The target is a ferredoxin from Enterococcaceae, or possibly one domain of it. Its binding site combines a cysteine-bearing loop, an aspartate-rich stretch and a patch around a proline.

Target sequence: MKCEIIPDRCIACGLCQTIAPEIFDYTDDGLVLFVGEPEATHEFIPESQQDAVIQSAKRCPSHAILYQNS

Starting design, a helical minibinder: SSEPSIKSLIELADIVMEAVKALKKLKPEVKNQVEEALDQAKDILKKAKTGAEAAKDLDKLEKKFDPKKQPMAVKVARVLKELAEKVAEIEAAS

Co-folded model of the target and the binder:
Amino acid sequence: MKCEIIPDRCIACGLCQTIAPEIFDYTDDGLVLFVGEPEATHEFIPESQQDAVIQSAKRCPSHAILYQNS
Amino acid sequence: SSEPSIKSLIELADIVMEAVKALKKLKPEVKNQVEEALDQAKDILKKAKTGAEAAKDLDKLEKKFDPKKQPMAVKVARVLKELAEKVAEIEAAS
């Protein structure tokens, strides 16, 4: 699974970090980032985290989290 | 129930409000903007009879905020407006 984030769409809700804390964090402006790679816009998602990323994408009200199954 | 409605947008606004209040490292200015925009948007949604009415009033809310001083408030109002437009499309299709 490949995940893309679009921080400019983010409304600072933090739901993605709450649902998938090993994948997502947020800036002090509340914009989504990838844990460990805060400047990346794309990451490969390990199998153990794929369900959490899917739920984060579904729950994101501004569609700032996109994913593709590989 | 599985489709977006005005009620589901009110519930979303409540969920986002609770989530933003729990963020520990969020700048107070950003938090205040999100909270202000959500409070006013929720009042609009509670008074609206249709998604189209909600979208019209949320457009006014978006334009009320100064995008230079309150950029996150503008974005919150815009996102809820776009969701209300989706509700209006579903209502028109039924």
């Amino acid at each position: 699974m490949k995940c893309e984030i679009i921080p400019d769409r983010c409304i600072a809700c933090g739901l993605c970090q709450t649902i998938a804390p090993e994948i997502f964090d947020y800036t002090d402006d509340g914009l989504v980032l990838f844990v460990g790679e805060p400047e990346a816009t794309h990451e490969f998602i390990p199998e153990s985290q794929q369900d959490a990323v899917i739920q984060s994408a579904k729950r994101c009200p501004s569609h700032a989290i996109l994913y593709q199954n590989s | 129930s599985s489709e977006p409605s005005i009620k589901s947008l009110i519930e979303l606004a409540d969920i986002v409000m609770e989530a933003v209040k729990a963020l520990k490292k969020l700048k107070p200015e950003v938090k205040n903007q999100v909270e202000e925009a959500l409070d006013q948007a929720k009042d609009i949604l509670k008074k609206a009879k249709t998604g189209a009415e909600a979208a019209k009033d949320l457009d006014k809310l978006e334009k009320k905020f100064d995008p230079k001083k309150q950029p996150m408030a503008v974005k919150v109002a815009r996102v809820l407006k776009e969701l209300a437009e989706k509700v209006a499309e579903i209502e028109a299709a039924s």

All structures and binding outcomes here are computed, not measured. Each candidate makes swaps in the parent, the best design so far, and is compared with it. Swapped residues always belong to the binder.

Is p.Val20Ala+p.Leu23Val predicted to bind more strongly, more weakly or about the same? Val20, in helix 1, grazes target Ala12 and Cys13, while Leu23, in the following loop, packs against target Gly14 and Tyr26.

Prediction: More weakly. Ala20 keeps its faint contacts, but Val23 only brushes target Cys13. Valine may be too short to reach the tyrosine well, though neither swap is isolated.

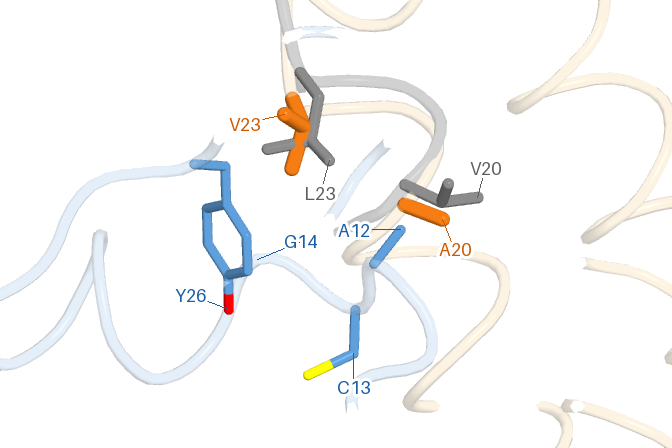
The p.Val20Ala+p.Leu23Val swaps near target Ala12, Cys13, Gly14 and Tyr26, with old side chains gray, new ones orange and target residues blue. Here and below, any dashes link polar atoms that lie close in one sampled model; the discussion ignores those that don't recur across predictions.

What would you anticipate from p.Leu12Gln+p.Leu23Tyr+p.Lys24Glu? Leu12, in helix 1, rests on target Pro61, Leu23 meets target Gly14 and Tyr26, and loop residue Lys24 forms a backbone hydrogen bond to that tyrosine.

Prediction: A decline. Tyr23 keeps both partners, but Gln12 hardly reaches the proline and Glu24 has no steady contact. Binder Lys25 also loses its salt bridge to target Asp25 and its hydrogen bond to target Tyr26. Added negative charge may unsettle a loop facing aspartates.

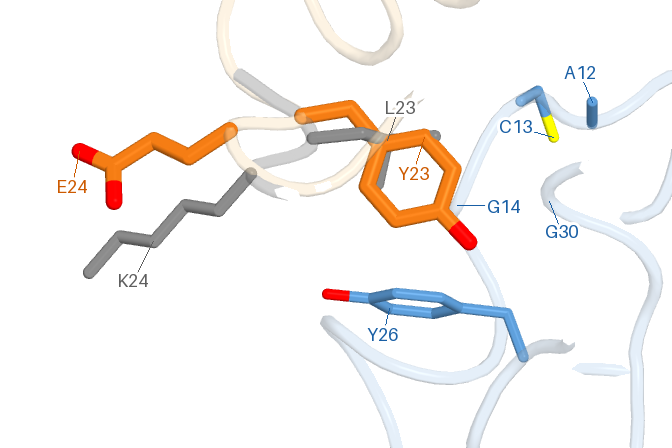
The p.Leu23Tyr and p.Lys24Glu swaps near target Gly14 and Tyr26.

True or false: with p.Leu26Trp+p.Val76Ile, predicted binding falls below the parent's? Loop residue Leu26 lies against target Asp29, and Val76, in helix 4, against target Ile11.

Prediction: True, by a wide margin. The model cannot place this binder reliably, so its contacts are unknown. Either larger side chain could crowd the interface.

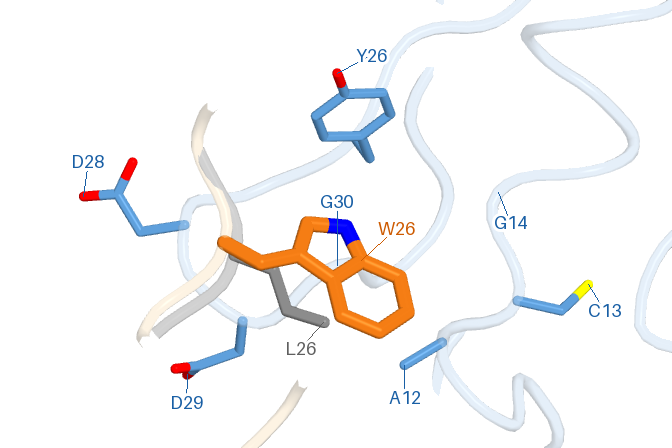
The p.Leu26Trp swap near target Ala12, Tyr26 and Asp29.

Is p.Leu12Gln+p.Leu26Phe predicted to be the better binder? Leu12 touches target Pro61, and Leu26 touches target Asp29.

Prediction: No, worse. Gln12 stays on the proline, while Phe26 trades the aspartate for target Ala12, Tyr26 and Gly30. Binder Lys25 loses its hydrogen bond to the backbone of target Tyr26. The ring may displace the loop, although polar glutamine could also cost something.

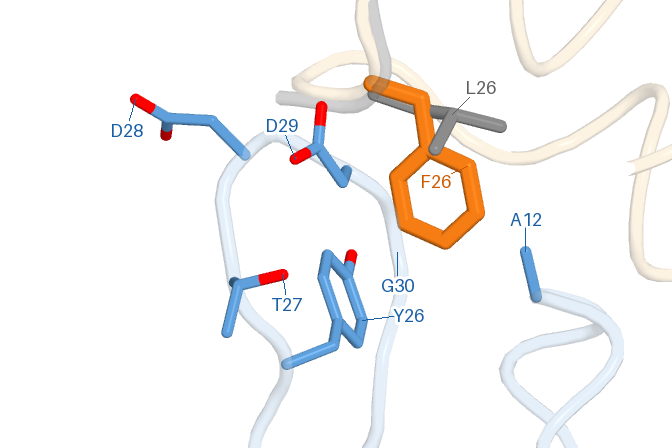
The p.Leu26Phe swap near target Ala12, Tyr26, Asp29 and Gly30.

Where does p.Ala19Thr+p.Leu23Met belong: stronger, weaker or unchanged? Ala19, in helix 1, contacts target Leu15, and Leu23 contacts target Gly14 and Tyr26.

Prediction: Stronger, and this becomes the parent. Thr19 packs on target Cys13 and Gly14, while Met23 adds target Ala12 to leucine's partners. Both may fit the cysteine-bearing loop more closely, so the credit cannot be divided.

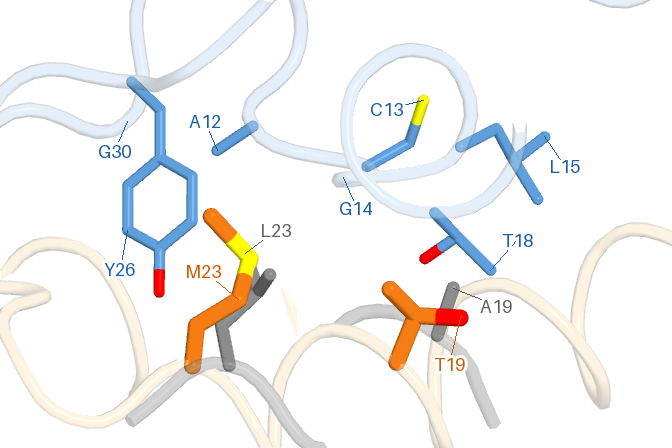
The p.Ala19Thr+p.Leu23Met swaps near target Ala12, Cys13, Gly14, Leu15 and Tyr26.

If you tried p.Val20Arg+p.Val79Leu, what would you expect? Val20 skims target Ala12, and Val79, in helix 4, sits against target Ile11, Pro61 and Ser62.

Prediction: A decline. Arg20 now packs on target Cys13, and Leu79 retains valine's partners. The contacts do not explain the loss, though extra bulk at either position may fit poorly.

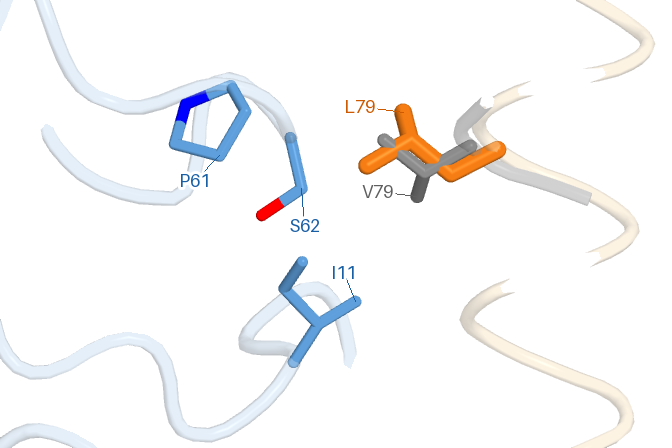
The p.Val79Leu swap near target Ile11, Pro61 and Ser62.

True or false: p.Val16Ile weakens predicted binding? Val16, in helix 1, packs against target Cys13.

Prediction: False; binding improves, and the swap is kept. Ile16 meets the same cysteine, and its extra carbon probably fills the nonpolar contact more snugly.

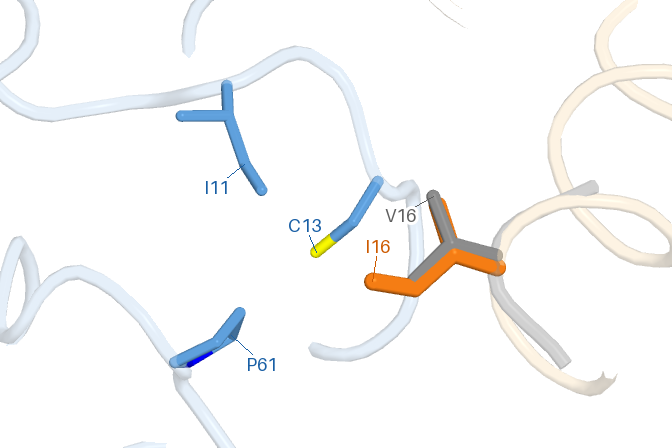
The p.Val16Ile swap near target Ile11, Cys13 and Pro61.

Does p.Lys75Arg+p.Leu83Asn make a better predicted binder? In helix 4, Lys75 hydrogen-bonds to the backbone of target Asp8 and Cys10, and Leu83 lightly touches target Pro61.

Prediction: No, a comparable one, so the parent stays. Arg75 preserves those bonds and packs on target Asp8 and Ile11, while Asn83 bonds to the proline's backbone. Binder Met72 loses contact with target Ala12. Arginine seems able to replace lysine as a donor to backbone carbonyls.

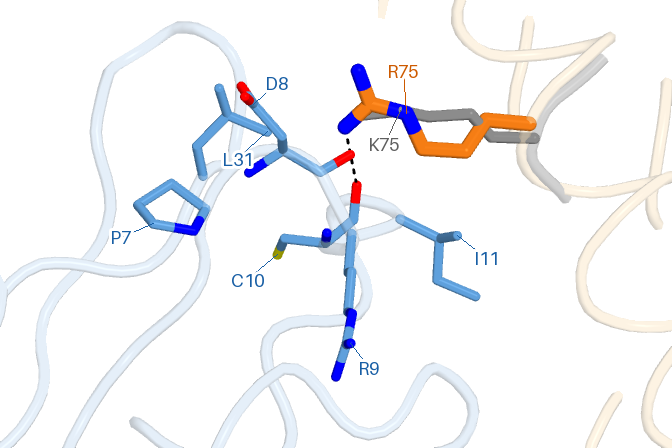
The p.Lys75Arg swap near target Asp8, Cys10 and Ile11.

Would you class p.Met23Val as stronger, weaker or unchanged? Met23 spans target Ala12, Gly14 and Tyr26.

Prediction: Much weaker. Val23 keeps only the tyrosine, and binder Leu26 leaves target Asp29. A short, branched side chain apparently cannot bridge these two parts of the site.

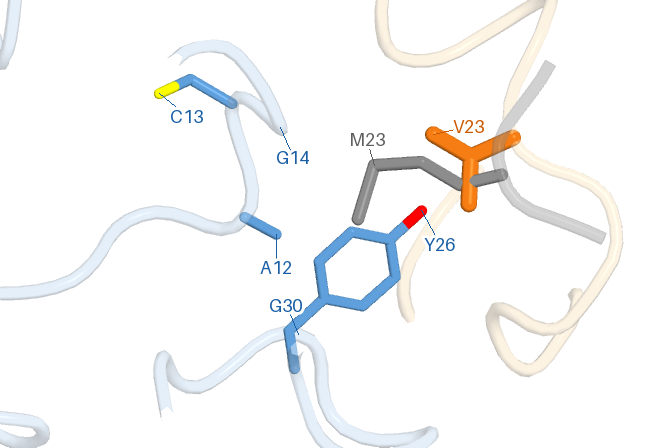
The p.Met23Val swap near target Ala12, Gly14 and Tyr26.

What outcome would you anticipate for p.Lys75Tyr? Lys75 donates hydrogen bonds to the backbone of target Asp8 and Cys10.

Prediction: A decline. Tyr75 bonds to the backbone of target Arg9 instead and packs along target Arg9, Cys10 and Ile11. Binder Met23 loses target Ala12, and binder Val76 loses target Ile11. A rigid, neutral ring probably suits these carbonyls less than a flexible, positive donor.

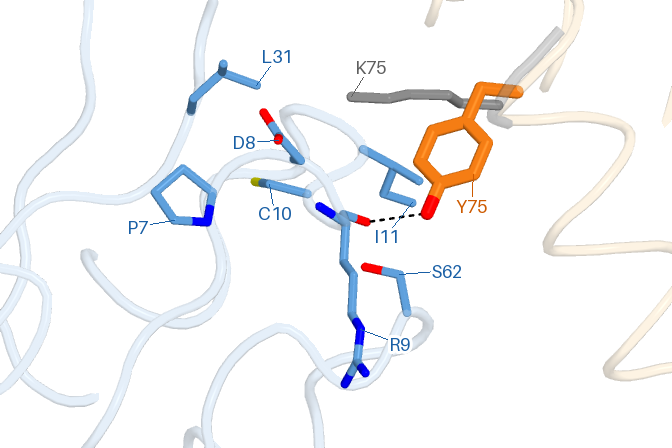
The p.Lys75Tyr swap near target Asp8, Arg9, Cys10 and Ile11.

True or false: p.Ala22Lys+p.Ala48Ser is predicted to bind less well than the parent? Neither Ala22, in helix 1, nor Ala48, in a loop, steadily touches the target.

Prediction: False; it binds better and becomes the parent. Neither new residue makes a steady contact, leaving the gain unexplained. Added positive charge facing an acidic target, or a subtle effect on the fold, might contribute.

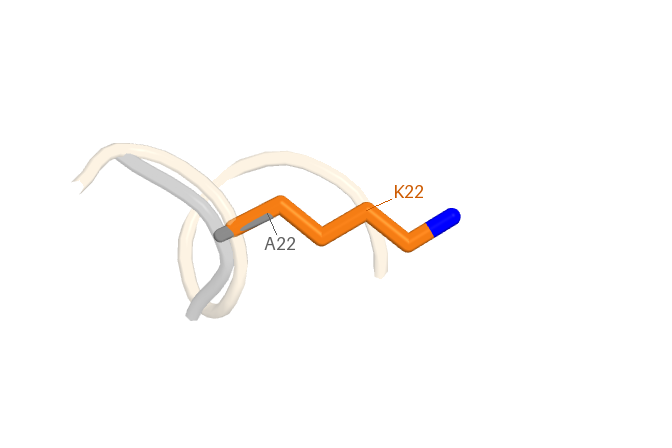
The p.Ala22Lys swap, with no target residue close enough to draw.

Is p.Met23Ile the better predicted binder? Met23 lies against target Ala12, Gly14 and Tyr26.

Prediction: No, worse. Ile23 keeps those partners, and binder Thr19 gains a hydrogen bond to the backbone of target Cys13. However, binder Lys25, Leu26 and Met72 lose their packing on target Tyr26, Asp29 and Ala12, respectively, with Leu26 moving onto that alanine. Branching near the backbone may shift the loop, as it might with valine.

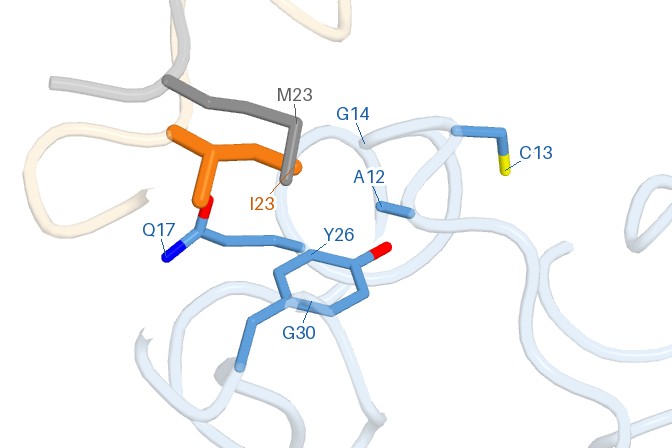
The p.Met23Ile swap near target Ala12, Gly14 and Tyr26.

Which description fits p.Lys86Asp: stronger, weaker or unchanged? Lys86, in helix 4, has no steady target contact.

Prediction: Essentially unchanged, and the parent stays. Asp86 has no steady partner either, which is probably why the charge reversal is tolerated.

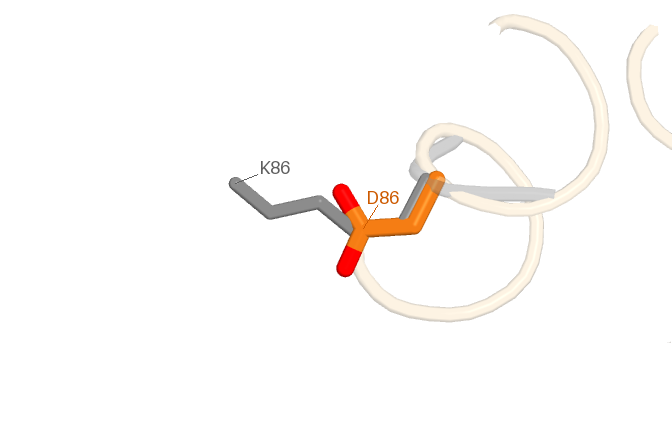
The p.Lys86Asp swap, with no target residue near enough to show.

What would you expect of p.Ile15Asp+p.Leu38Val+p.Lys86Asp? Ile15, in helix 1, grazes target Leu15 and Arg59. Leu38, in helix 2, and Lys86 make no steady contact.

Prediction: An improvement, and all three swaps carry forward. Asp15 forms a salt bridge with target Arg59, and binder Leu83 settles onto target Pro61. Val38 and Asp86 stay out of contact. Since p.Lys86Asp alone changed little, the new charge pair is the likeliest cause, but p.Leu38Val cannot be excluded.

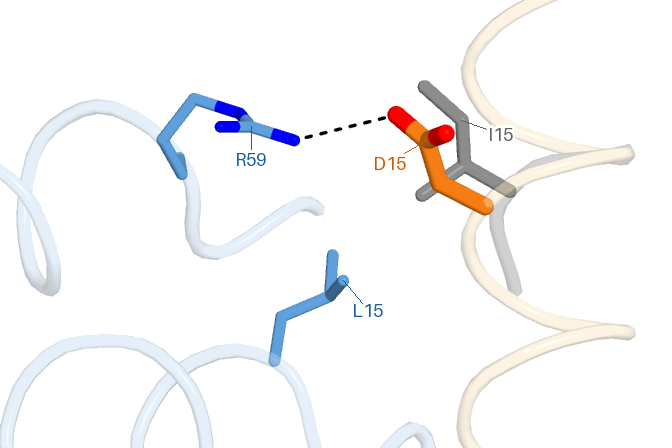
The p.Ile15Asp swap near target Leu15 and Arg59.

True or false: p.Glu3Ile lowers predicted binding? Glu3, in the N-terminal loop, has no lasting contact with the target.

Prediction: False; binding is about the same, and the swap is not kept. Ile3 also lacks a partner, so its hydrophobic surface presumably has nothing to offer the interface.

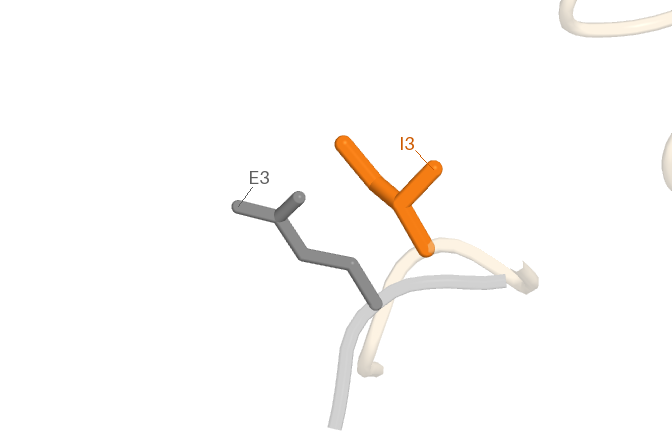
The p.Glu3Ile swap, with the old binder laid onto the new pose and no target residue close enough to draw.

Is p.Leu83Asn predicted to outdo the parent? Leu83 now packs against target Pro61.

Prediction: No, it is comparable, and leucine stays. Asn83 hydrogen-bonds to the proline's backbone, and binder Lys75 adds packing on target Arg9 and Cys10. The polar contact seems to be an even trade for the nonpolar one.

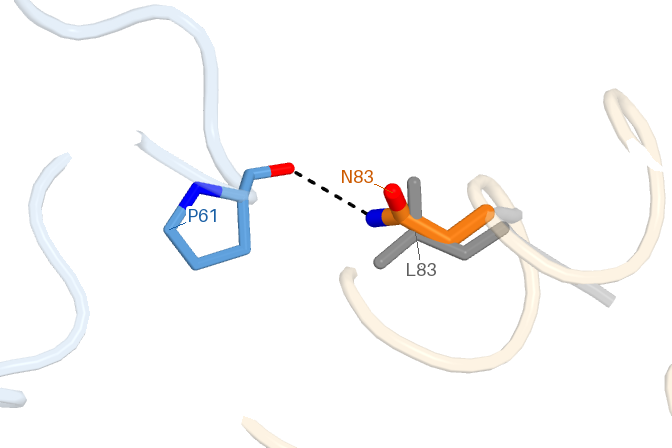
The p.Leu83Asn swap beside target Pro61.

Would you sort p.Met23Glu+p.Lys25Ile as stronger, weaker or unchanged? Met23 covers target Ala12, Gly14 and Tyr26. Loop residue Lys25 forms a salt bridge with target Asp25, and both packs on target Tyr26 and hydrogen-bonds to its backbone.

Prediction: Much weaker, with no trustworthy bound arrangement. Putting a charge on a nonpolar patch and removing a salt-bridging lysine could each be damaging, and this candidate cannot separate them.

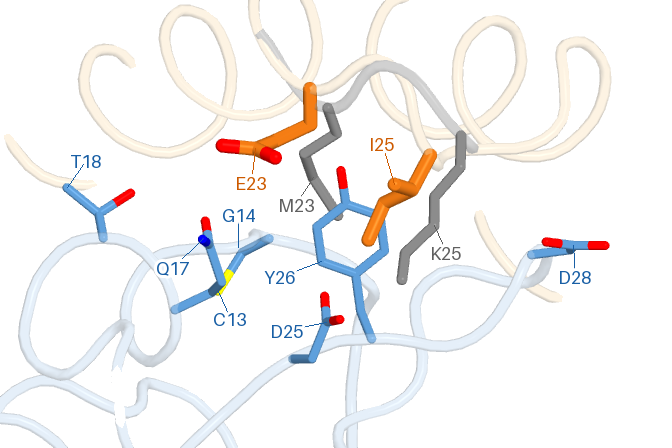
The p.Met23Glu+p.Lys25Ile variant laid onto the parent's pose, near target Gly14, Asp25 and Tyr26.

The best design overall carries p.Ile15Asp+p.Val16Ile+p.Ala19Thr+p.Ala22Lys+p.Leu23Met+p.Leu38Val+p.Ala48Ser+p.Lys86Asp. It is predicted to bind far better than the start, with a confidently modelled interface.

Final sequence: SSEPSIKSLIELADDIMETVKKMKKLKPEVKNQVEEAVDQAKDILKKSKTGAEAAKDLDKLEKKFDPKKQPMAVKVARVLKELAEDVAEIEAAS

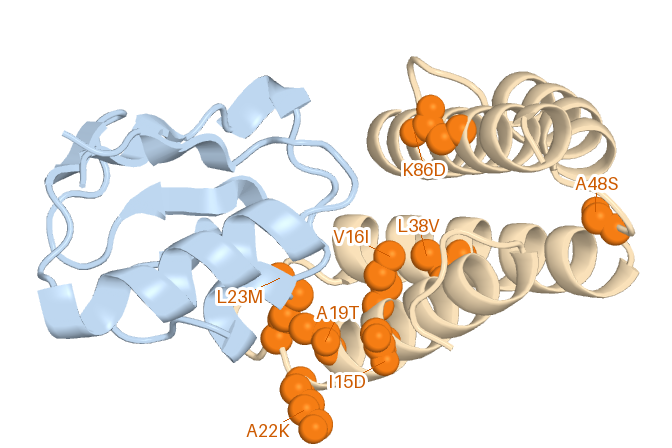
The whole final complex, with the target pale blue, the binder pale orange and side chains that differ from the start as orange spheres.

The predictions favor close, modestly sized packing around the target's cysteine-bearing loop: binder Ile16 on target Cys13, Thr19 on target Gly14 and Leu15, and flexible, unbranched Met23 across target Ala12, Gly14 and Tyr26. Binder Met72, Val76 and Val79 surround target Ile11, while position 83 accepts leucine or asparagine beside target Pro61.

Around this packing, they favor complementary polar groups: binder Asp15 opposite target Arg59, Lys25 and Lys27 opposite target Asp25 and Asp29, and lysine or probably arginine at 75 for the backbone of target Asp8 and Cys10. Backbone hydrogen bonds from binder Lys24 and Lys27 also hold their loop to the target.

They disfavor valine or isoleucine at binder position 23 and tyrosine at 75. Aromatics at 26, glutamine at 12, acids at 23 or 24, loss of Lys25, and larger residues at 20, 76 or 79 also warrant caution, though each was tested only alongside other swaps.